The target was a DNA breaking-rejoining protein from Hyphomicrobiales.

Target sequence: MKRSMSRAAVCVLLAWLPSAAGAQKTQTVRFPAGPTGTTIEASVTGDSYADYKLAVRSGQVMRVTLDPETVYFNILPPGSEGEAIFIGSMEGGSFSGTLSMDGIYTIRVYQMGAAADEGRTRGFTIDVGVK

Starting binder sequence: DEEEERNLREQEEIQAELRRKFGSLWTSRKQYEEIKEFFAEKIEAAPEESLPALVALAEKYLERVKKNQ

Folding the sequences together gives this model.
Amino acid sequence: MKRSMSRAAVCVLLAWLPSAAGAQKTQTVRFPAGPTGTTIEASVTGDSYADYKLAVRSGQVMRVTLDPETVYFNILPPGSEGEAIFIGSMEGGSFSGTLSMDGIYTIRVYQMGAAADEGRTRGFTIDVGVK
Amino acid sequence: DEEEERNLREQEEIQAELRRKFGSLWTSRKQYEEIKEFFAEKIEAAPEESLPALVALAEKYLERVKKNQ
């Protein structure tokens, strides 16, 4: 009767060792010449995130729009490990700004709150342009 | 006018600092409390003429962050 608790606890603990392999995705977005931009349809699951990397030059204007509003994005400047110039969960679902550095910027797409905690998968559309 | 321009520059500097400091906290469950403390420190240090705009800025950020539960 009572001896099975130890085995159940061990099984539960082992089931809680998910994704040691990591769930993060990284993609490089190539921009065509000019301001036409790129639209990407993708998804994000749980508390994982997706990174989109863009090579830009200082002085270019980047536009980013993400839908739906329940998926968020941050913009990380070159060299950042997390520091941002835009935090979508605090500032909204669209960005338009002049970039101050040459190099690779990262758009990090993520979920928060219950959707992240429950391991939900949400589709999103992101539209990125640089001119 | 000089005062309005100074207030706008101060707000932009505060927002830039917030972005640098909290960009890595995108998954933190304590994000609301940390942002609240950040703005409390800025409000404590701000000149009196800056307070109405700074409080409005803080309220805007905190309301949005609260929705992210």

All structures and binding changes were computed, not measured, with each variant judged by how a model scored its predicted interface.

## Variant 1

F22R/Q69E was predicted to bind more weakly than the starting design, which remained the baseline. Phe22, in the binder's first helix, had rested against target Met90, while the binder's terminal Gln69 only grazed target Gly113 and Ala114. The variant could not be placed reliably on the target, so its new contacts were unknown. A charged arginine plausibly suited the nonpolar methionine less well than a phenyl ring did, although either edit could have caused the loss.

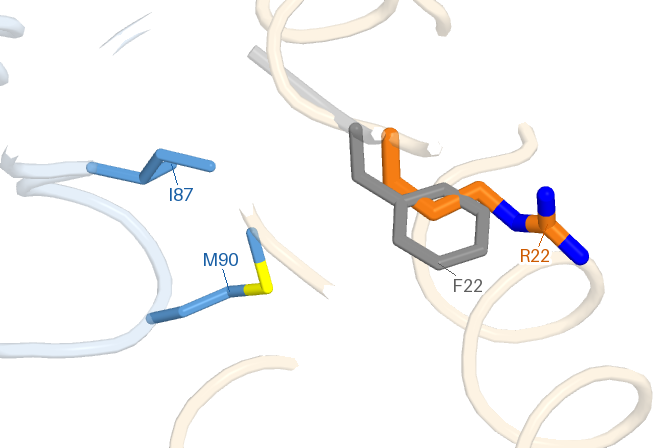
F22R near target Ile87 and Met90, with the old side chain in gray, the new one in orange and target residues in blue. In every panel, a dashed line is a polar contact in that particular model; only those that persist from model to model count as bonds in the text.

## Variant 2

R20N/R29K/R64Q scored below the baseline. Binder Arg20 had only brushed target Glu83 and Ala84, but Arg29, in binder helix 2, had formed a salt bridge with target Asp117. Arg64, in binder helix 3, had lain along target Ser89 through Gly92 and hydrogen-bonded to the Met90 backbone. The new binding geometry was uncertain, but lysine and glutamine may have lacked the reach of arginine.

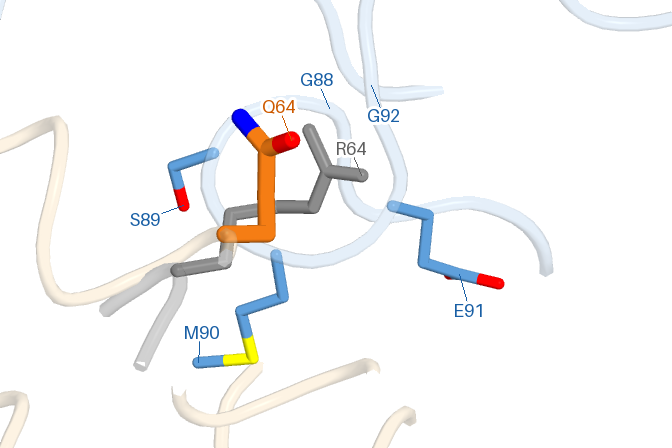
R64Q beside the target stretch from Gly88 to Gly92.

## Variant 3

With R19Q/R64L/N68R, predicted binding was greatly reduced, and no dependable arrangement emerged. Arg19, in binder helix 1, had contacted target Ile85 and Ile87, hydrogen-bonded to the Ile85 backbone and paired with the charge of target Glu91. Binder Asn68 had hydrogen-bonded to target Tyr72 and the backbone of target Ser89. Glutamine cannot form a salt bridge, a leucine side chain cannot donate a hydrogen bond, and arginine needs more room than asparagine, so each edit offered a possible cause.

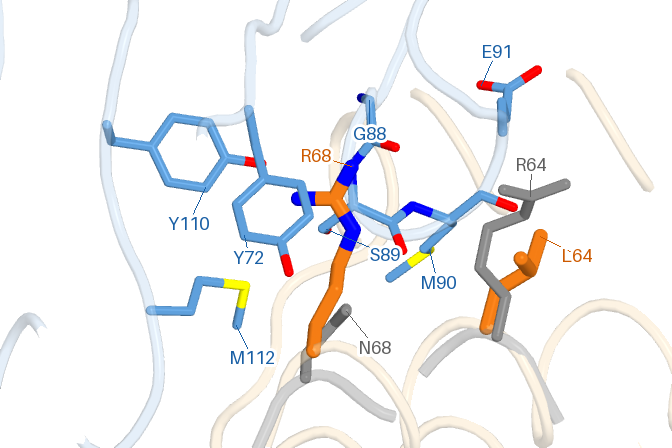
N68R and R64L overlaid on the baseline pose, near target Tyr72, Ser89, Met90 and Glu91.

## Variant 4

F22Y/R64E was far inferior by the score, and its position on the target was unresolved. Binder Phe22 and Arg64 had both touched target Met90, and the arginine had also met target Glu91. Reversing its charge may have introduced repulsion from that glutamate, though the hydroxyl added at binder position 22 could also have contributed.

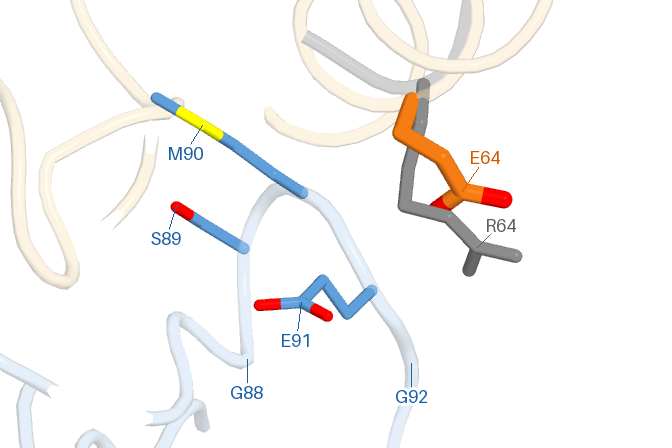
R64E superimposed on the baseline pose, alongside target Gly88 through Gly92.

## Variant 5

F22I/R64K was predicted to be damaging, even though binder position 22 stayed hydrophobic and position 64 stayed positive. There was no trustworthy complex to inspect. The result suggested that shape mattered around target Met90: branched isoleucine does not reproduce a flat ring, and lysine lacks arginine's broad hydrogen-bonding group.

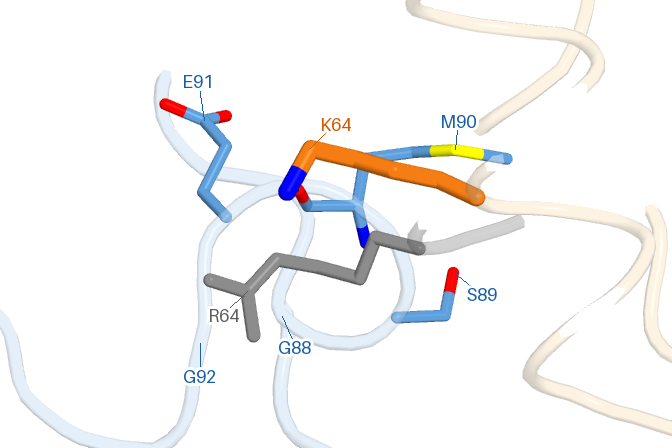
R64K with target Ser89, Met90, Glu91 and the flanking glycines.

## Variant 6

R20E/R29L scored far below the baseline and had no well-defined binding mode. Leucine could not keep binder Arg29's salt bridge with target Asp117, and the binder's new Glu20 put a negative charge at a position that had been near target Glu83. Lost attraction, added repulsion or both could have accounted for the drop.

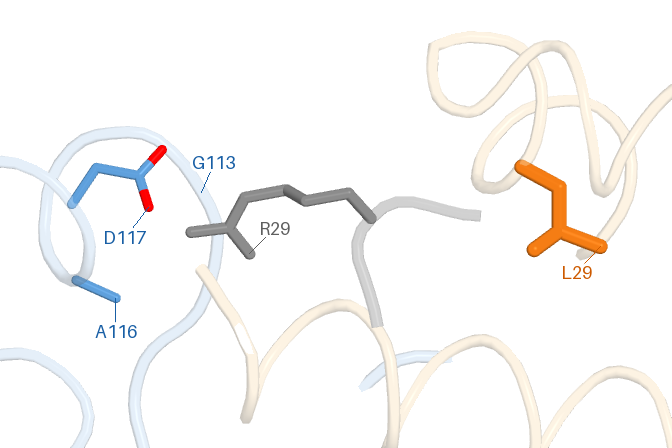
R29L laid onto the baseline pose, near target Gly113, Ala116 and Asp117.

## Variant 7

R19S/I35V was predicted to bind much more weakly, and its contacts could not be assigned. Serine was probably too short to replace binder Arg19 along target Ile85 and Ile87, and it had no charge to offer target Glu91. The other edit trimmed a methyl group from Ile35 in binder helix 2, which had touched target Met90. This variant did not separate the two effects.

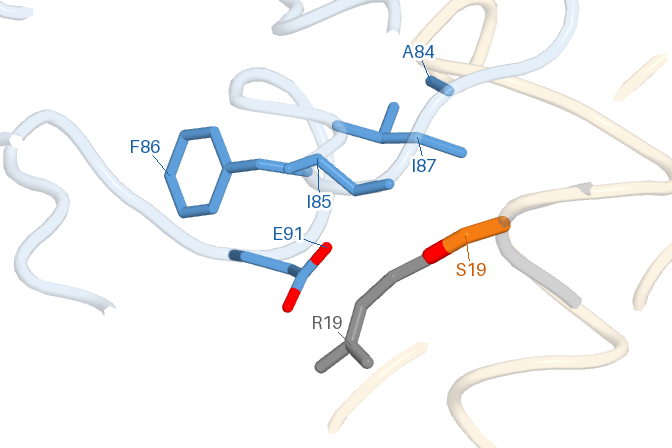
R19S overlaid on the baseline pose, with target Ala84 through Ile87 and Glu91.

## Variant 8

For R29L/Y61N/V65A, predicted binding was sharply reduced. Tyr61 and Val65, in binder helix 3, had both leaned against target Met90, with the tyrosine also reaching target Glu91. The variant's placement was unreliable, but the smaller side chains may have left the methionine poorly covered, while leucine removed the binder charge that had paired with target Asp117.

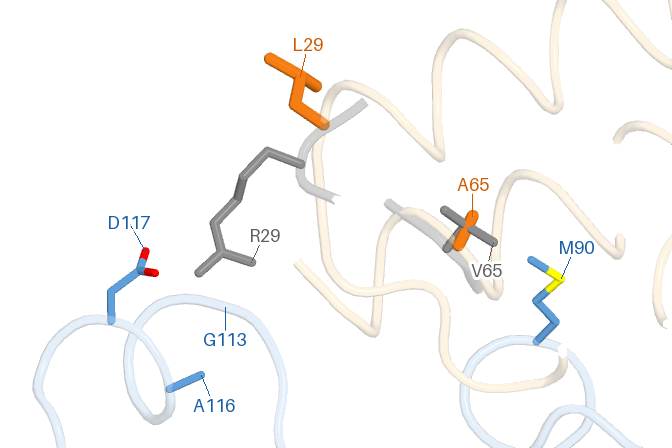
R29L and V65A superimposed on the baseline pose, with target Met90, Gly113, Ala116 and Asp117.

## Variant 9

F22E/R29Y was predicted to be severely damaging. It put a carboxylate where binder Phe22 had met nonpolar target Met90, and a neutral ring where binder Arg29 had met acidic target Asp117. Both looked like chemical mismatches, although the modelled complex was too uncertain to confirm either.

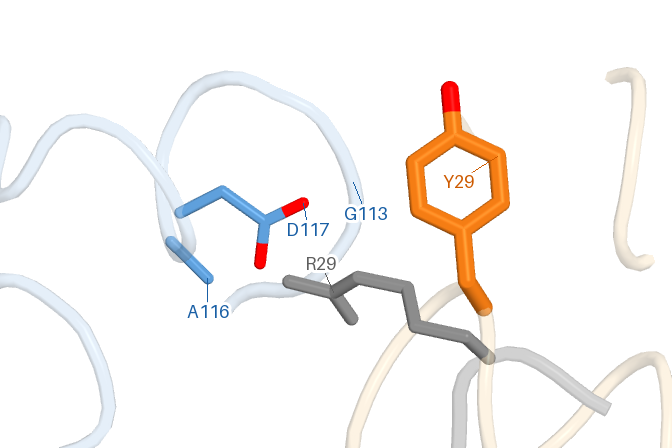
R29Y near target Gly113, Ala116 and Asp117.

## Variant 10

F22Y/R29E/R64Q was inferior by the score, with no settled orientation, and the starting design stayed the baseline. The edits altered binder side chains next to target Met90 and reversed the charge facing target Asp117. Despite that reversal, the loss was smaller than in the variants with leucine or tyrosine at binder position 29, so the salt bridge alone could not explain the size of these drops.

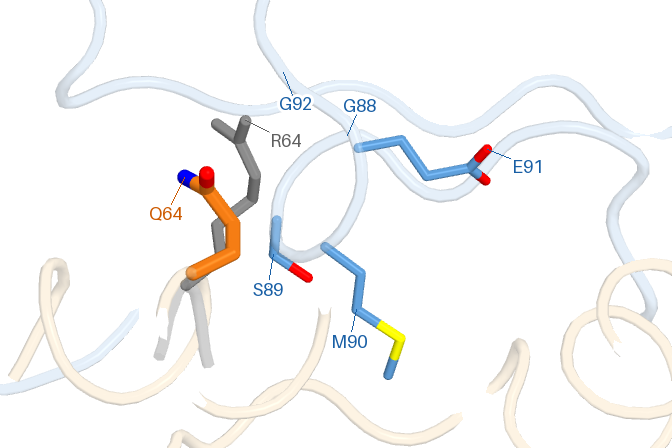
R64Q laid onto the baseline pose, beside target Gly88 through Gly92.

## Variant 11

I35V/N68A was predicted to bind more tightly, and both edits were carried into a new baseline. Binder Val35 kept the contact that isoleucine had made with target Met90. Binder Ala68 still touched target Tyr72, but gave up asparagine's hydrogen bonds to that residue and to the backbone of target Ser89. These contacts did not explain the gain, and neither edit could be credited alone. Because valine was accommodated here, R19S became the likelier cause of the loss in variant 7.

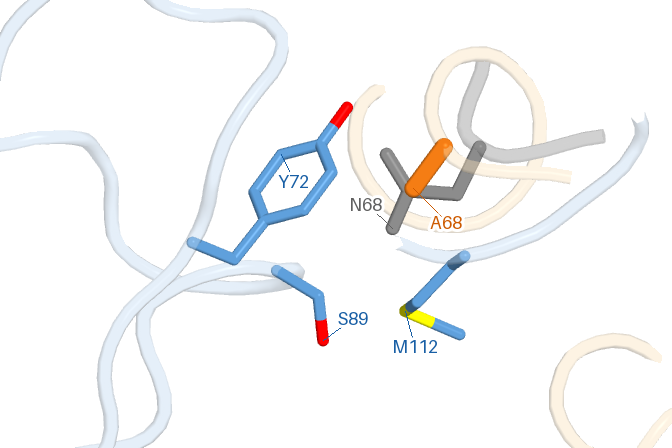
N68A with target Tyr72, Ser89 and Met112.

## Variant 12

S24L/Q31H/R64S scored far below the new baseline and could not be positioned with confidence. Ser24, in a binder loop, had sat against target Gly82, joined by a hydrogen bond between their backbones. Binder Gln31 and Arg64 had contacted target Met90, the latter also touching target Glu91. A backbone bond needs no particular side chain, but bulky leucine might have displaced the loop. Histidine and the much shorter serine might also have fitted the methionine less well.

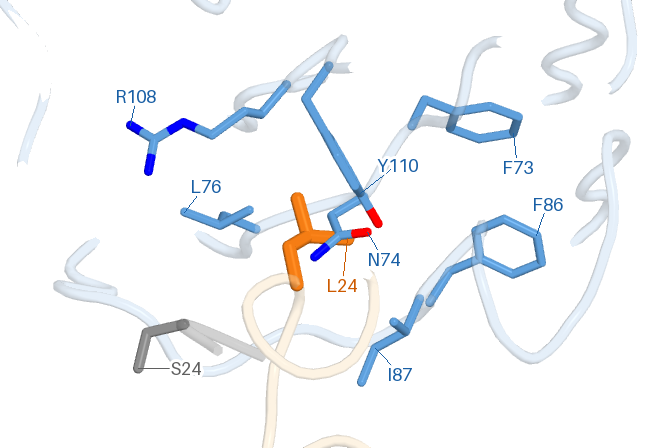
S24L overlaid on the baseline pose, among target residues including Asn74, Leu76, Phe86 and Tyr110.

## Variant 13

Predicted binding was greatly reduced by F22Y/Q69L, whose interface remained undetermined. In the baseline, binder Phe22 lay against target Met90, and the backbone of binder Gln69 hydrogen-bonded to that of target Ala114. Tyrosine's hydroxyl may have been hard to accommodate in a nonpolar contact, or leucine may have changed how the binder's end settled.

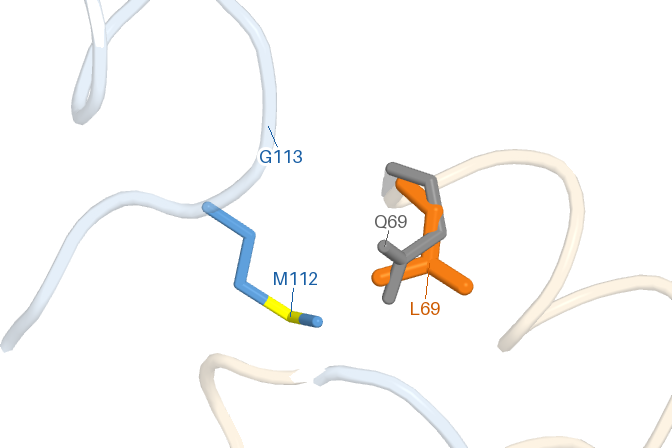
Q69L beside target Met112 and Gly113.

## Variant 14

F22Y/Q31N was predicted to bind far more weakly, with no reliable picture of its contacts. Both binder positions had touched target Met90, and asparagine, one methylene shorter than glutamine, may have fallen short of it. Every variant containing binder Tyr22 had scored below its baseline, which hinted at a preference for phenylalanine, though that edit never appeared alone.

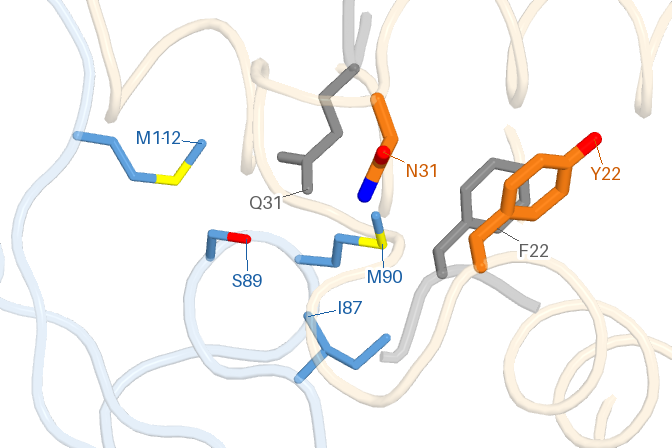
F22Y and Q31N superimposed on the baseline pose, with target Ile87, Ser89, Met90 and Met112.

## Variant 15

W26R/T27N/A68N was far superior by the score and became the baseline, with binder Val35 retained. Trp26, in a binder loop, had rested against target Tyr49, Arg108 and Tyr110. Binder Arg26 kept the tyrosine contacts, lost the one with Arg108 and added a hydrogen bond to the backbone of target Asp47. Arginine may have suited this site because it can lie against aromatic rings while donating hydrogen bonds. Binder Asn27 lightly touched target Met112, whereas threonine had made no consistent contact.

The restored binder Asn68 regained its hydrogen bonds to target Tyr72 and the Ser89 backbone. It also contacted target Met112 and made a main-chain hydrogen bond with target Gly113. The unedited binder residues Ser28 and Gln31 now met that methionine too, and Gln31 hydrogen-bonded to target Ser89. This broader interface plausibly underlay the gain, but no single edit was isolated.

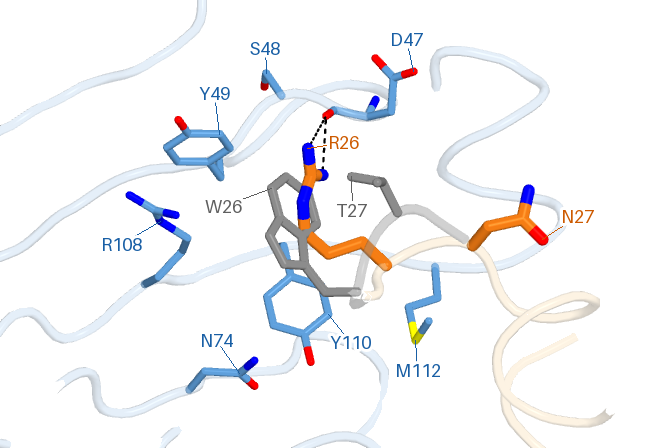
W26R and T27N among target residues including Asp47, Tyr49, Arg108, Tyr110 and Met112.

## Variant 16

S28P/E34A/Y61M was predicted to be strongly damaging and was not kept. Binder Pro28 preserved serine's contact with target Met112 and added one with target Gly113, while binder position 34 had no consistent target contact before or after. Binder Met61 only skimmed target Met90, where tyrosine had made firmer contact. Binder Phe22 also lost Met90, and binder Asn68 and Gln69 lost their backbone hydrogen bonds to target Gly113 and Ala114. Losses at unedited positions suggested that the binder had shifted, perhaps because of proline's constrained backbone or the missing aromatic ring.

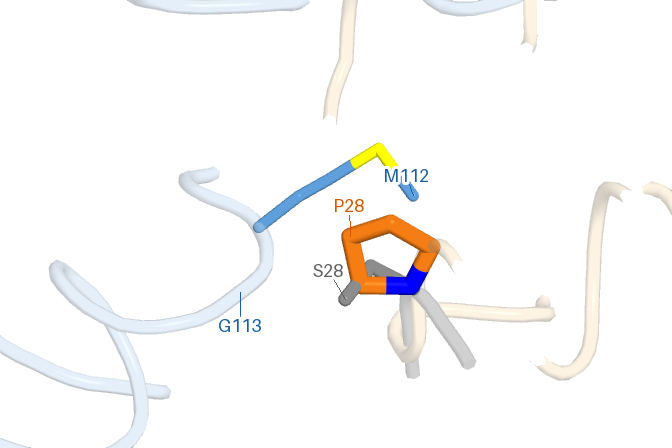
S28P next to target Met112 and Gly113.

## The best design and what the target favored

Variant 15 was the best design overall. It differed from the start by W26R/T27N/I35V, was predicted to bind much more tightly, and had a confidently modelled interface.

Final binder sequence: DEEEERNLREQEEIQAELRRKFGSLRNSRKQYEEVKEFFAEKIEAAPEESLPALVALAEKYLERVKKNQ

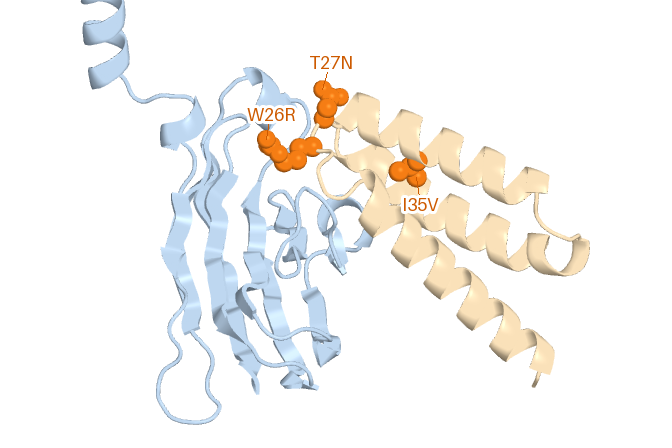
The whole final complex, with the target in pale blue, the binder in pale orange and the side chains that differ from the start as orange spheres.

The predictions favored a binder that surrounded target Met90 from all three helices, using aromatic Phe22 and Tyr61, small hydrophobic Val35 and Val65, and the long side chains of Gln31 and Arg64. Around this center, they favored binder arginines at positions 19 and 29, paired with target Glu91 and Asp117, and at position 26, against target Tyr49 and Tyr110. In the best design, the binder's neutral polar Ser28, Gln31 and Asn68 contacted target Met112, with Asn68 also hydrogen-bonding to target Tyr72, although alanine at position 68 had appeared in an improved variant too. The binder's backbone at Gly23, Ser24 and Gln69 added hydrogen bonds to target Asn74, Gly82 and Ala114, respectively.

The predictions disfavored variants that replaced the binder's aromatic residues at 22 or 61, exchanged its arginines at 19, 29 or 64, or introduced leucine at 24, proline at 28 or arginine at 68. Even conservative swaps such as F22Y and R64K appeared only in variants that scored below their baseline. Since every variant combined edits, the evidence for this overall pattern was stronger than that for any single residue.